# Design review: a minibinder for an archaeal nucleotidyl transferase domain

A tryptophan on an N-terminal helix marks this site on the target, an archaeal polymerase nucleotidyl transferase domain-containing protein. Aliphatic and charged side chains surround it, and an alanine-rich loop lies alongside.

Target sequence: MRVLDEWVERAKMIEGWRGWSRKIADAAADVLGDDVEVYVFGSAPRGEAIAASDVDILIVKENVPSEKSNRTEIKLEIERKAGLPKTHPFEIHIVDREEAVTYINHIRESLIRVR

Starting binder: QEIRIAEVGNNAIVVVREDDSEKRLAARMDENGKVTRAAIFDDKGEEIASFPSGGLTLEELVRLLLQ

Backbone model:
Amino acid sequence: MRVLDEWVERAKMIEGWRGWSRKIADAAADVLGDDVEVYVFGSAPRGEAIAASDVDILIVKENVPSEKSNRTEIKLEIERKAGLPKTHPFEIHIVDREEAVTYINHIRESLIRVR
Amino acid sequence: QEIRIAEVGNNAIVVVREDDSEKRLAARMDENGKVTRAAIFDDKGEEIASFPSGGLTLEELVRLLLQ
Repeated sequence: MRVLDEWVERAKMIEGWRGWSRKIADAAADVLGDDVEVYVFGSAPRGEAIAASDVDILIVKENVPSEKSNRTEIKLEIERKAGLPKTHPFEIHIVDREEAVTYINHIRESLIRVR
Repeated sequence: QEIRIAEVGNNAIVVVREDDSEKRLAARMDENGKVTRAAIFDDKGEEIASFPSGGLTLEELVRLLLQ
């Protein structure tokens, strides 16, 4: 039963979200520079995550490329450097400071700062 | 009818397969085993039901999954 194994591995990564978010933050600094800010939000830091949940990561960097394909390439490089498997529960959002303000205003919960 | 169950930390995962249909339950429990959040998903991974804290026990949720 392949889906059970997949969801078990997903749940393990969610359980270890603190360690993974640190690896993601270190990778983000490696790819984008030491001035990145990294936050975690959603059900995992609230202690409410289930196996189907995502772990939301907000990466804030001044002068982020506006083109979507460039942000996707940066996200993939960060995932690779963090050691994330091909399938994983982390939803990585890369934004500039102005987008971060808008993003945070739409989030109705506290963010946990990792970097 | 095939039922598989796994637990990872505070999470329980139940998969039920019958013929060409598959339903999935993801639940979170507290230290006393009380369900604090749960959801049921179809074979495409789409959420078809959700349950807040204090709703149903794991046993009751599995019974719903089997229906």

The 67-residue minibinder meets the site with four strands. Strands 1 and 2 mainly face the helix bearing the tryptophan, target W7, while strands 3 and 4 reach both W7 and the target loop from G47 to S53. All structures and binding effects described here come from computation, not from experiment. Each design is made from the best so far, the incumbent, and compared with it.

1. R4E reverses the charge of a strand 1 residue that rests against target M1 and L4. The design ranks better and becomes the incumbent. The glutamate keeps the L4 contact and forms a salt bridge with target R2, while the binder loses its contacts with M1. Replacing a like charge with an opposite one near R2 probably explains the gain.

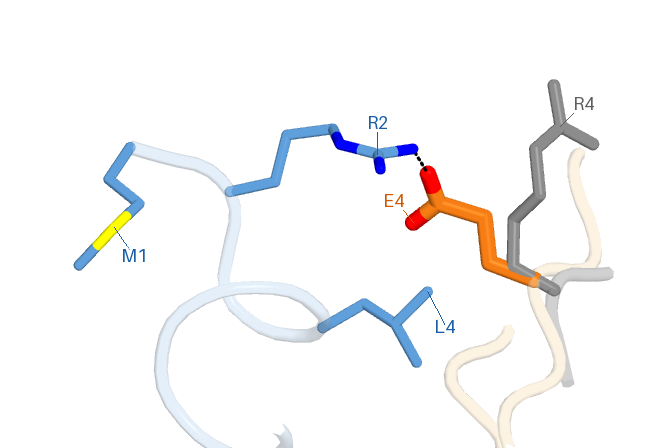
R4E beside target M1, R2 and L4, with the old side chain gray, the new one orange and target residues blue. Here and below, any dashes link polar atoms that lie close in one sampled model; the description keeps to bonds found in a majority of the models.

2. E4L puts a hydrophobic side chain in place of the glutamate that pairs with target R2 and touches L4. Predicted binding is reduced, so E4 stays. Leucine lies against target M1 and L4, and binder N11 gains a hydrogen bond to target E15, but these contacts apparently do not make up for the missing salt bridge.

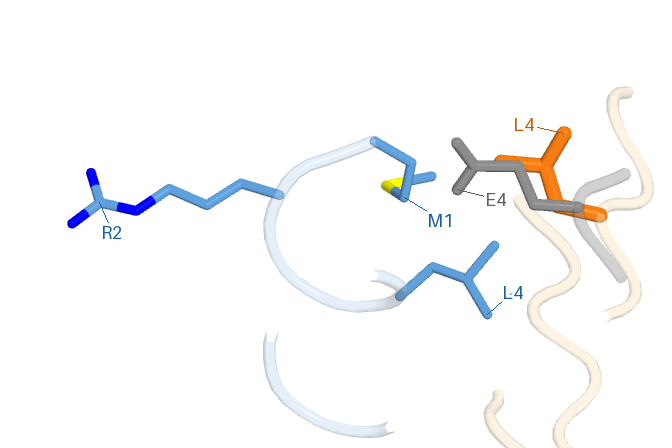
E4L with target M1, R2 and L4.

3. E4W and A27W introduce tryptophans, one replacing the partner of target R2 and the other a strand 3 alanine that only grazes target I50. The pair ranks far worse and is dropped. No reliable bound arrangement is predicted, so there are no new contacts to interpret. Lost charge pairing and excess bulk are both plausible causes.

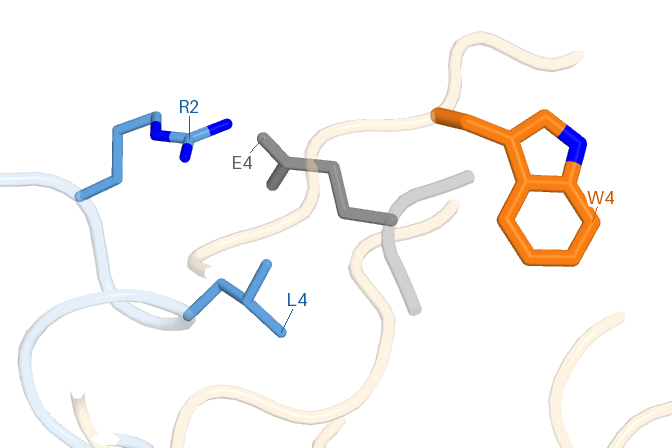
E4W laid onto the earlier design's pose, near target R2 and L4.

4. V8Y enlarges a strand 1 residue touching target V8, A11 and K12, while A26L enlarges a strand 3 residue touching target W7 and I50. Predicted binding is greatly reduced, and the incumbent stands. The tyrosine meets target K12 and E15, and the leucine meets W7, A51 and A52. Binder R24 and F41 both lose W7, which suggests that added bulk disturbs the fit, though neither mutation can be blamed alone.

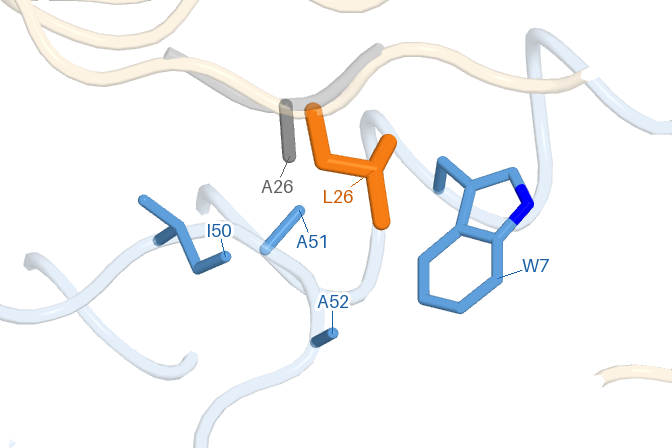
A26L among target W7, I50, A51 and A52.

5. R24V shortens a strand 3 side chain that lies against target V3 and W7. Predicted binding is improved, and the mutation is carried forward. Valine touches only W7, and binder A26 loses its own contact with that ring, so added contacts do not explain the result. A compact, uncharged, beta-branched residue may suit both the strand and the neighbouring indole better than a flexible arginine.

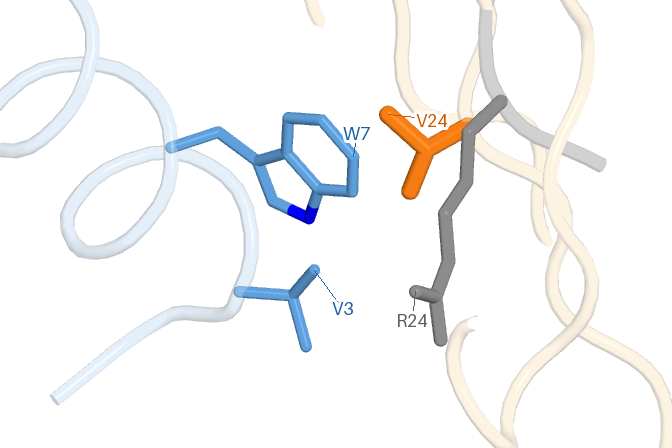
R24V beside target V3 and W7.

6. N11L replaces a strand 2 asparagine touching target I50, and I40V trims a strand 4 residue with no consistent target contact. This design ranks better, and both mutations enter the incumbent. The leucine spans helix and loop, touching target A11, I14, E15 and I50, while V40 remains off the interface. Target E15 also gains a contact with binder V8 and a salt bridge with binder R28. The leucine's broader packing is the likelier cause, but it is not tested alone.

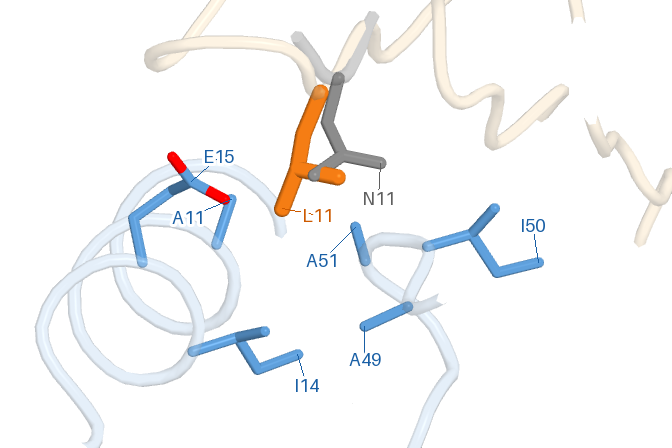
N11L with target A11, I14, E15 and the loop around I50.

7. R17Y on strand 2 and A39V on strand 4 alter residues that only brush target V3 and I50, respectively. Predicted binding is essentially unchanged, and neither is kept. The valine now packs against I50, the tyrosine finds no stable partner, and binder R28 loses its salt bridge to target E15. Small gains and losses may cancel.

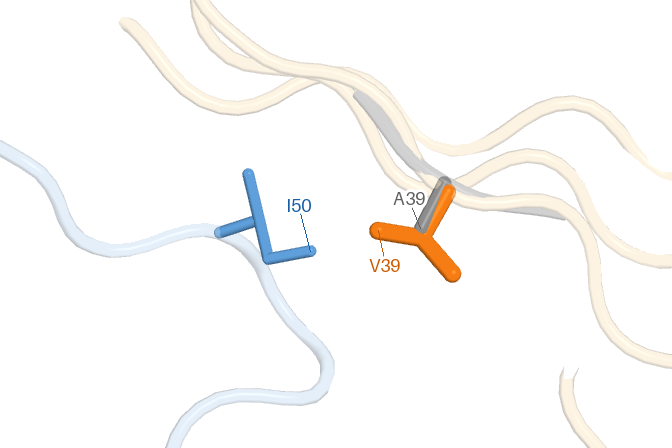
A39V next to target I50.

8. L11V shrinks the binder residue lying between target A11, I14, E15 and I50. The design ranks about level with the incumbent, which retains leucine. Valine touches target E15 and A51, and binder R28 adds packing against target A49. The position seems able to accommodate either aliphatic side chain through somewhat different contacts.

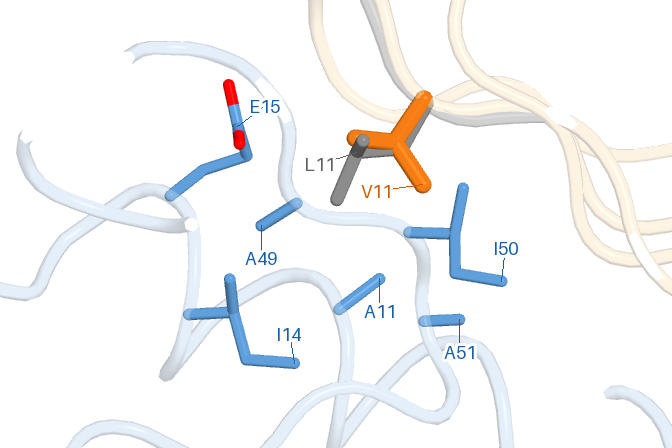
L11V with target A11, I14, E15, I50 and A51.

9. V24L lengthens the residue on target W7, and R37A removes a strand 4 side chain that hydrogen-bonds to the backbone of target E48 and leans on I50. Together they rank worse and are discarded. Leucine still reaches W7, but alanine hardly meets the loop. Binder E22 also loses target V3, and binder F41 loses W7. The missing hydrogen bond is a likely cost, although the leucine could also be displacing its neighbours.

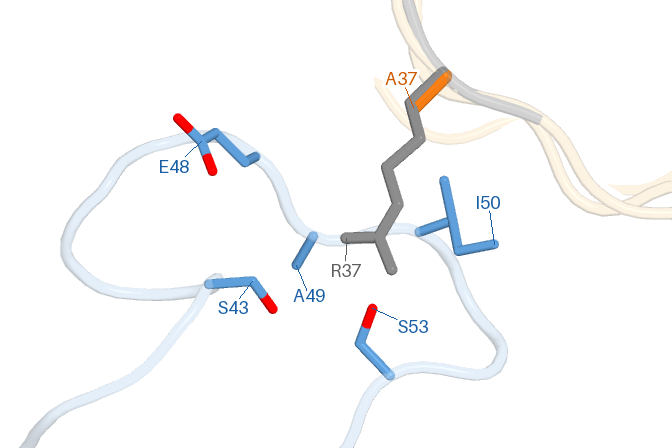
R37A facing target S43, E48, A49, I50 and S53.

10. E22D shortens a strand 3 acid that rests on target V3. There is no appreciable change in predicted binding, and glutamate stays. Aspartate scarcely reaches V3, while binder V15 picks up that contact and binder E4 slips off target L4. This peripheral packing appears to be interchangeable.

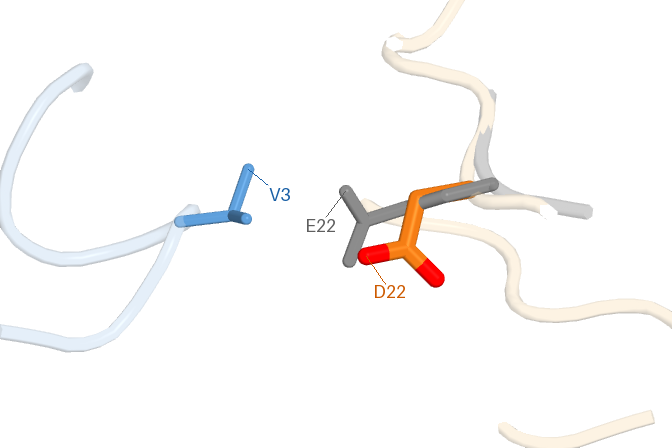
E22D beside target V3.

11. I13V removes a methyl group from a strand 2 residue nestled among target L4, W7, V8 and A51. The ranking is about the same, so isoleucine is retained. Valine holds L4 and W7 but gives up the other target contacts, and binder E4 again leaves L4. Covering L4 and W7 may be most of what this position needs to do.

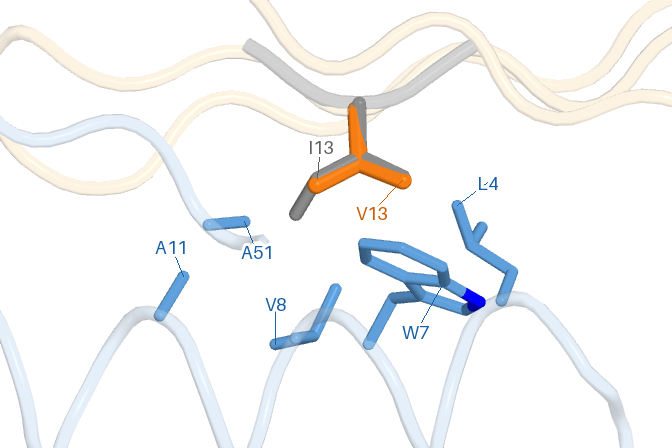
I13V among target L4, W7, V8, A11 and A51.

12. V8Y, at a binder position now touching target A11, K12 and E15, is combined with F41L, which replaces the strand 4 ring against target W7 and A52. Predicted binding is reduced, and neither mutation is adopted. Tyrosine keeps K12 and E15 but loses A11, while leucine retains the phenylalanine's partners. A poorer fit against the helix or the loss of aromatic packing on W7 could be responsible, and the pairing leaves this unresolved.

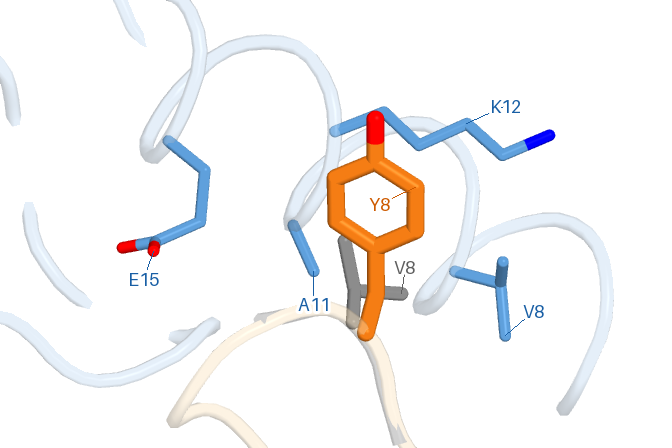
Binder V8Y against target V8, A11, K12 and E15.

13. V24I adds a methyl group to the valine on target W7. The design ranks on a par with the incumbent, and valine remains. Isoleucine touches target V3 as well as W7, and binder F41 gains target I50. The extra contacts bring no evident benefit, suggesting that either beta-branched residue covers this spot adequately.

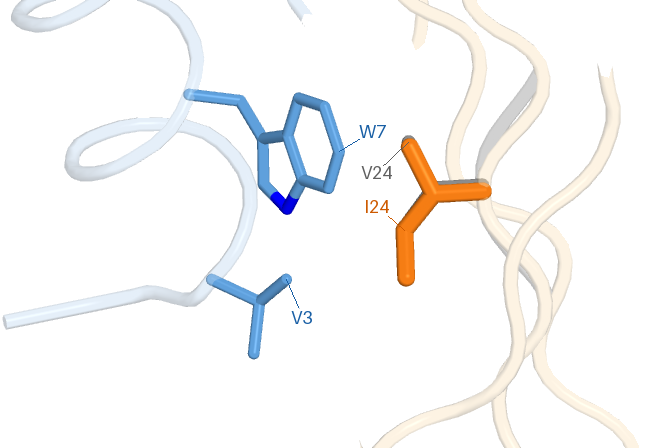
V24I beside target V3 and W7.

14. R17W places a large aromatic residue where arginine only skims target V3. Predicted binding stays much the same, and the mutation is not kept. Both the tryptophan and binder V15 now contact V3, and binder F41 reaches target I50, while binder E4 loses target L4. Further burial of V3 seems to be worth little.

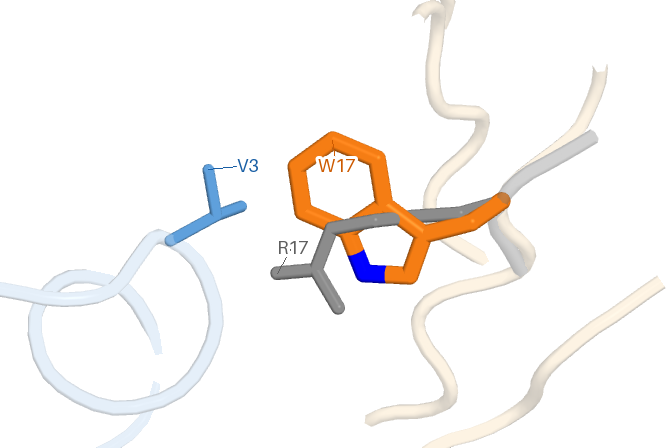
R17W near target V3.

15. I13V again trims the residue among target L4, W7, V8 and A51, this time with R17K at the fringe of target V3. The design ranks neither clearly better nor worse, leaving the incumbent in place. Valine keeps L4 and W7, and lysine makes no lasting contact. The result agrees with the earlier tolerance at both binder positions.

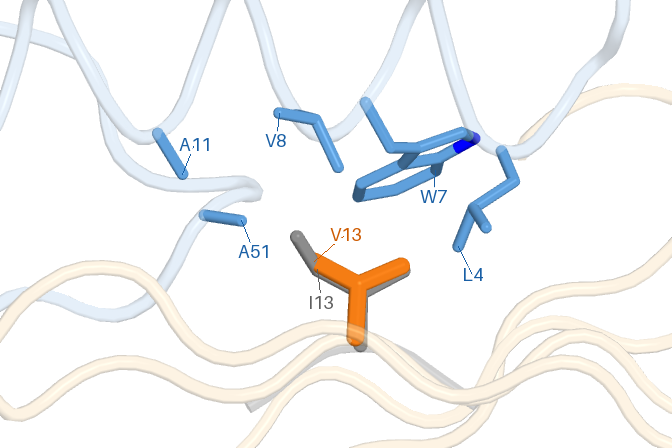
I13V with target L4, W7, V8, A11 and A51.

16. A6I enlarges a strand 1 alanine on target L4, and F41T puts a small polar residue in place of the ring against target W7 and A52. The combination ranks far worse and is set aside. Isoleucine touches target L4 and V8, but threonine hardly reaches W7, and binder R37 shifts its packing from target I50 to E48. Uncovering W7 is a plausible cause, though crowding at binder position 6 cannot be excluded.

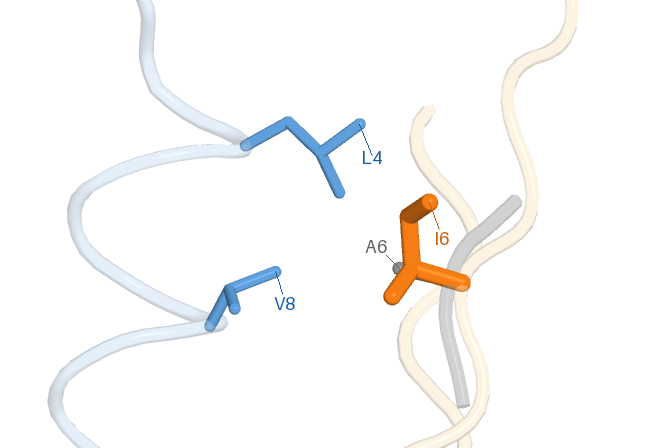
A6I beside target L4 and V8.

17. R28Y replaces a strand 3 arginine that forms a salt bridge with target E15, hydrogen-bonds to the backbone of target G47 and A49, and lies along G47 and E48. Predicted binding is sharply reduced, so arginine stays. Tyrosine makes only glancing contact with A49. Binder L11 also loses target A11 and I14, and binder V8 loses target E15. Arginine's long, charged side chain probably ties helix and loop together in a way that a phenol cannot.

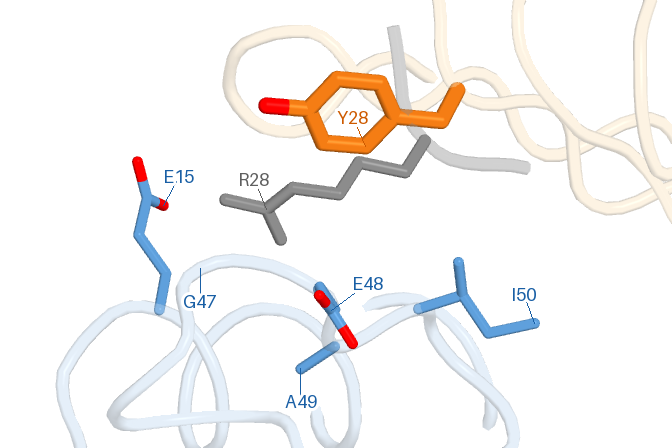
R28Y with target E15 and the loop from G47 to I50.

The best design overall is design 6, which carries R4E, N11L, R24V and I40V. It ranks far better than the starting binder, and its interface is predicted with confidence.

Final binder: QEIEIAEVGNLAIVVVREDDSEKVLAARMDENGKVTRAAVFDDKGEEIASFPSGGLTLEELVRLLLQ

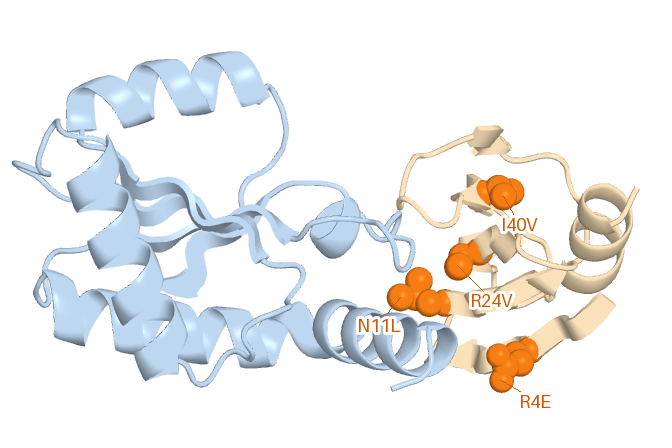
The whole final complex, with the target pale blue, the binder pale orange and the side chains that differ from the start as orange spheres.

The predictions favor a compact hydrophobic face over target L4, W7 and I50, bordered by well-placed charges. The clearest evidence, from single mutations, supports glutamate at binder position 4 opposite target R2, valine or isoleucine at 24 against target W7, and arginine at 28 to engage target E15 and the loop backbone. Leucine or valine serves at binder position 11, and isoleucine or valine at 13. Paired mutations suggest, less firmly, keeping phenylalanine at 41 against W7 and arginine at 37 on the loop.

Binder positions 17 and 22, near target V3, tolerate the substitutions tried but offer no predicted gain. The predictions argue against trading the charged anchors for hydrophobic or aromatic residues. They also favor keeping binder positions 6, 8, 26 and 27 small, since every design that enlarges one of them ranks worse, although always alongside another mutation.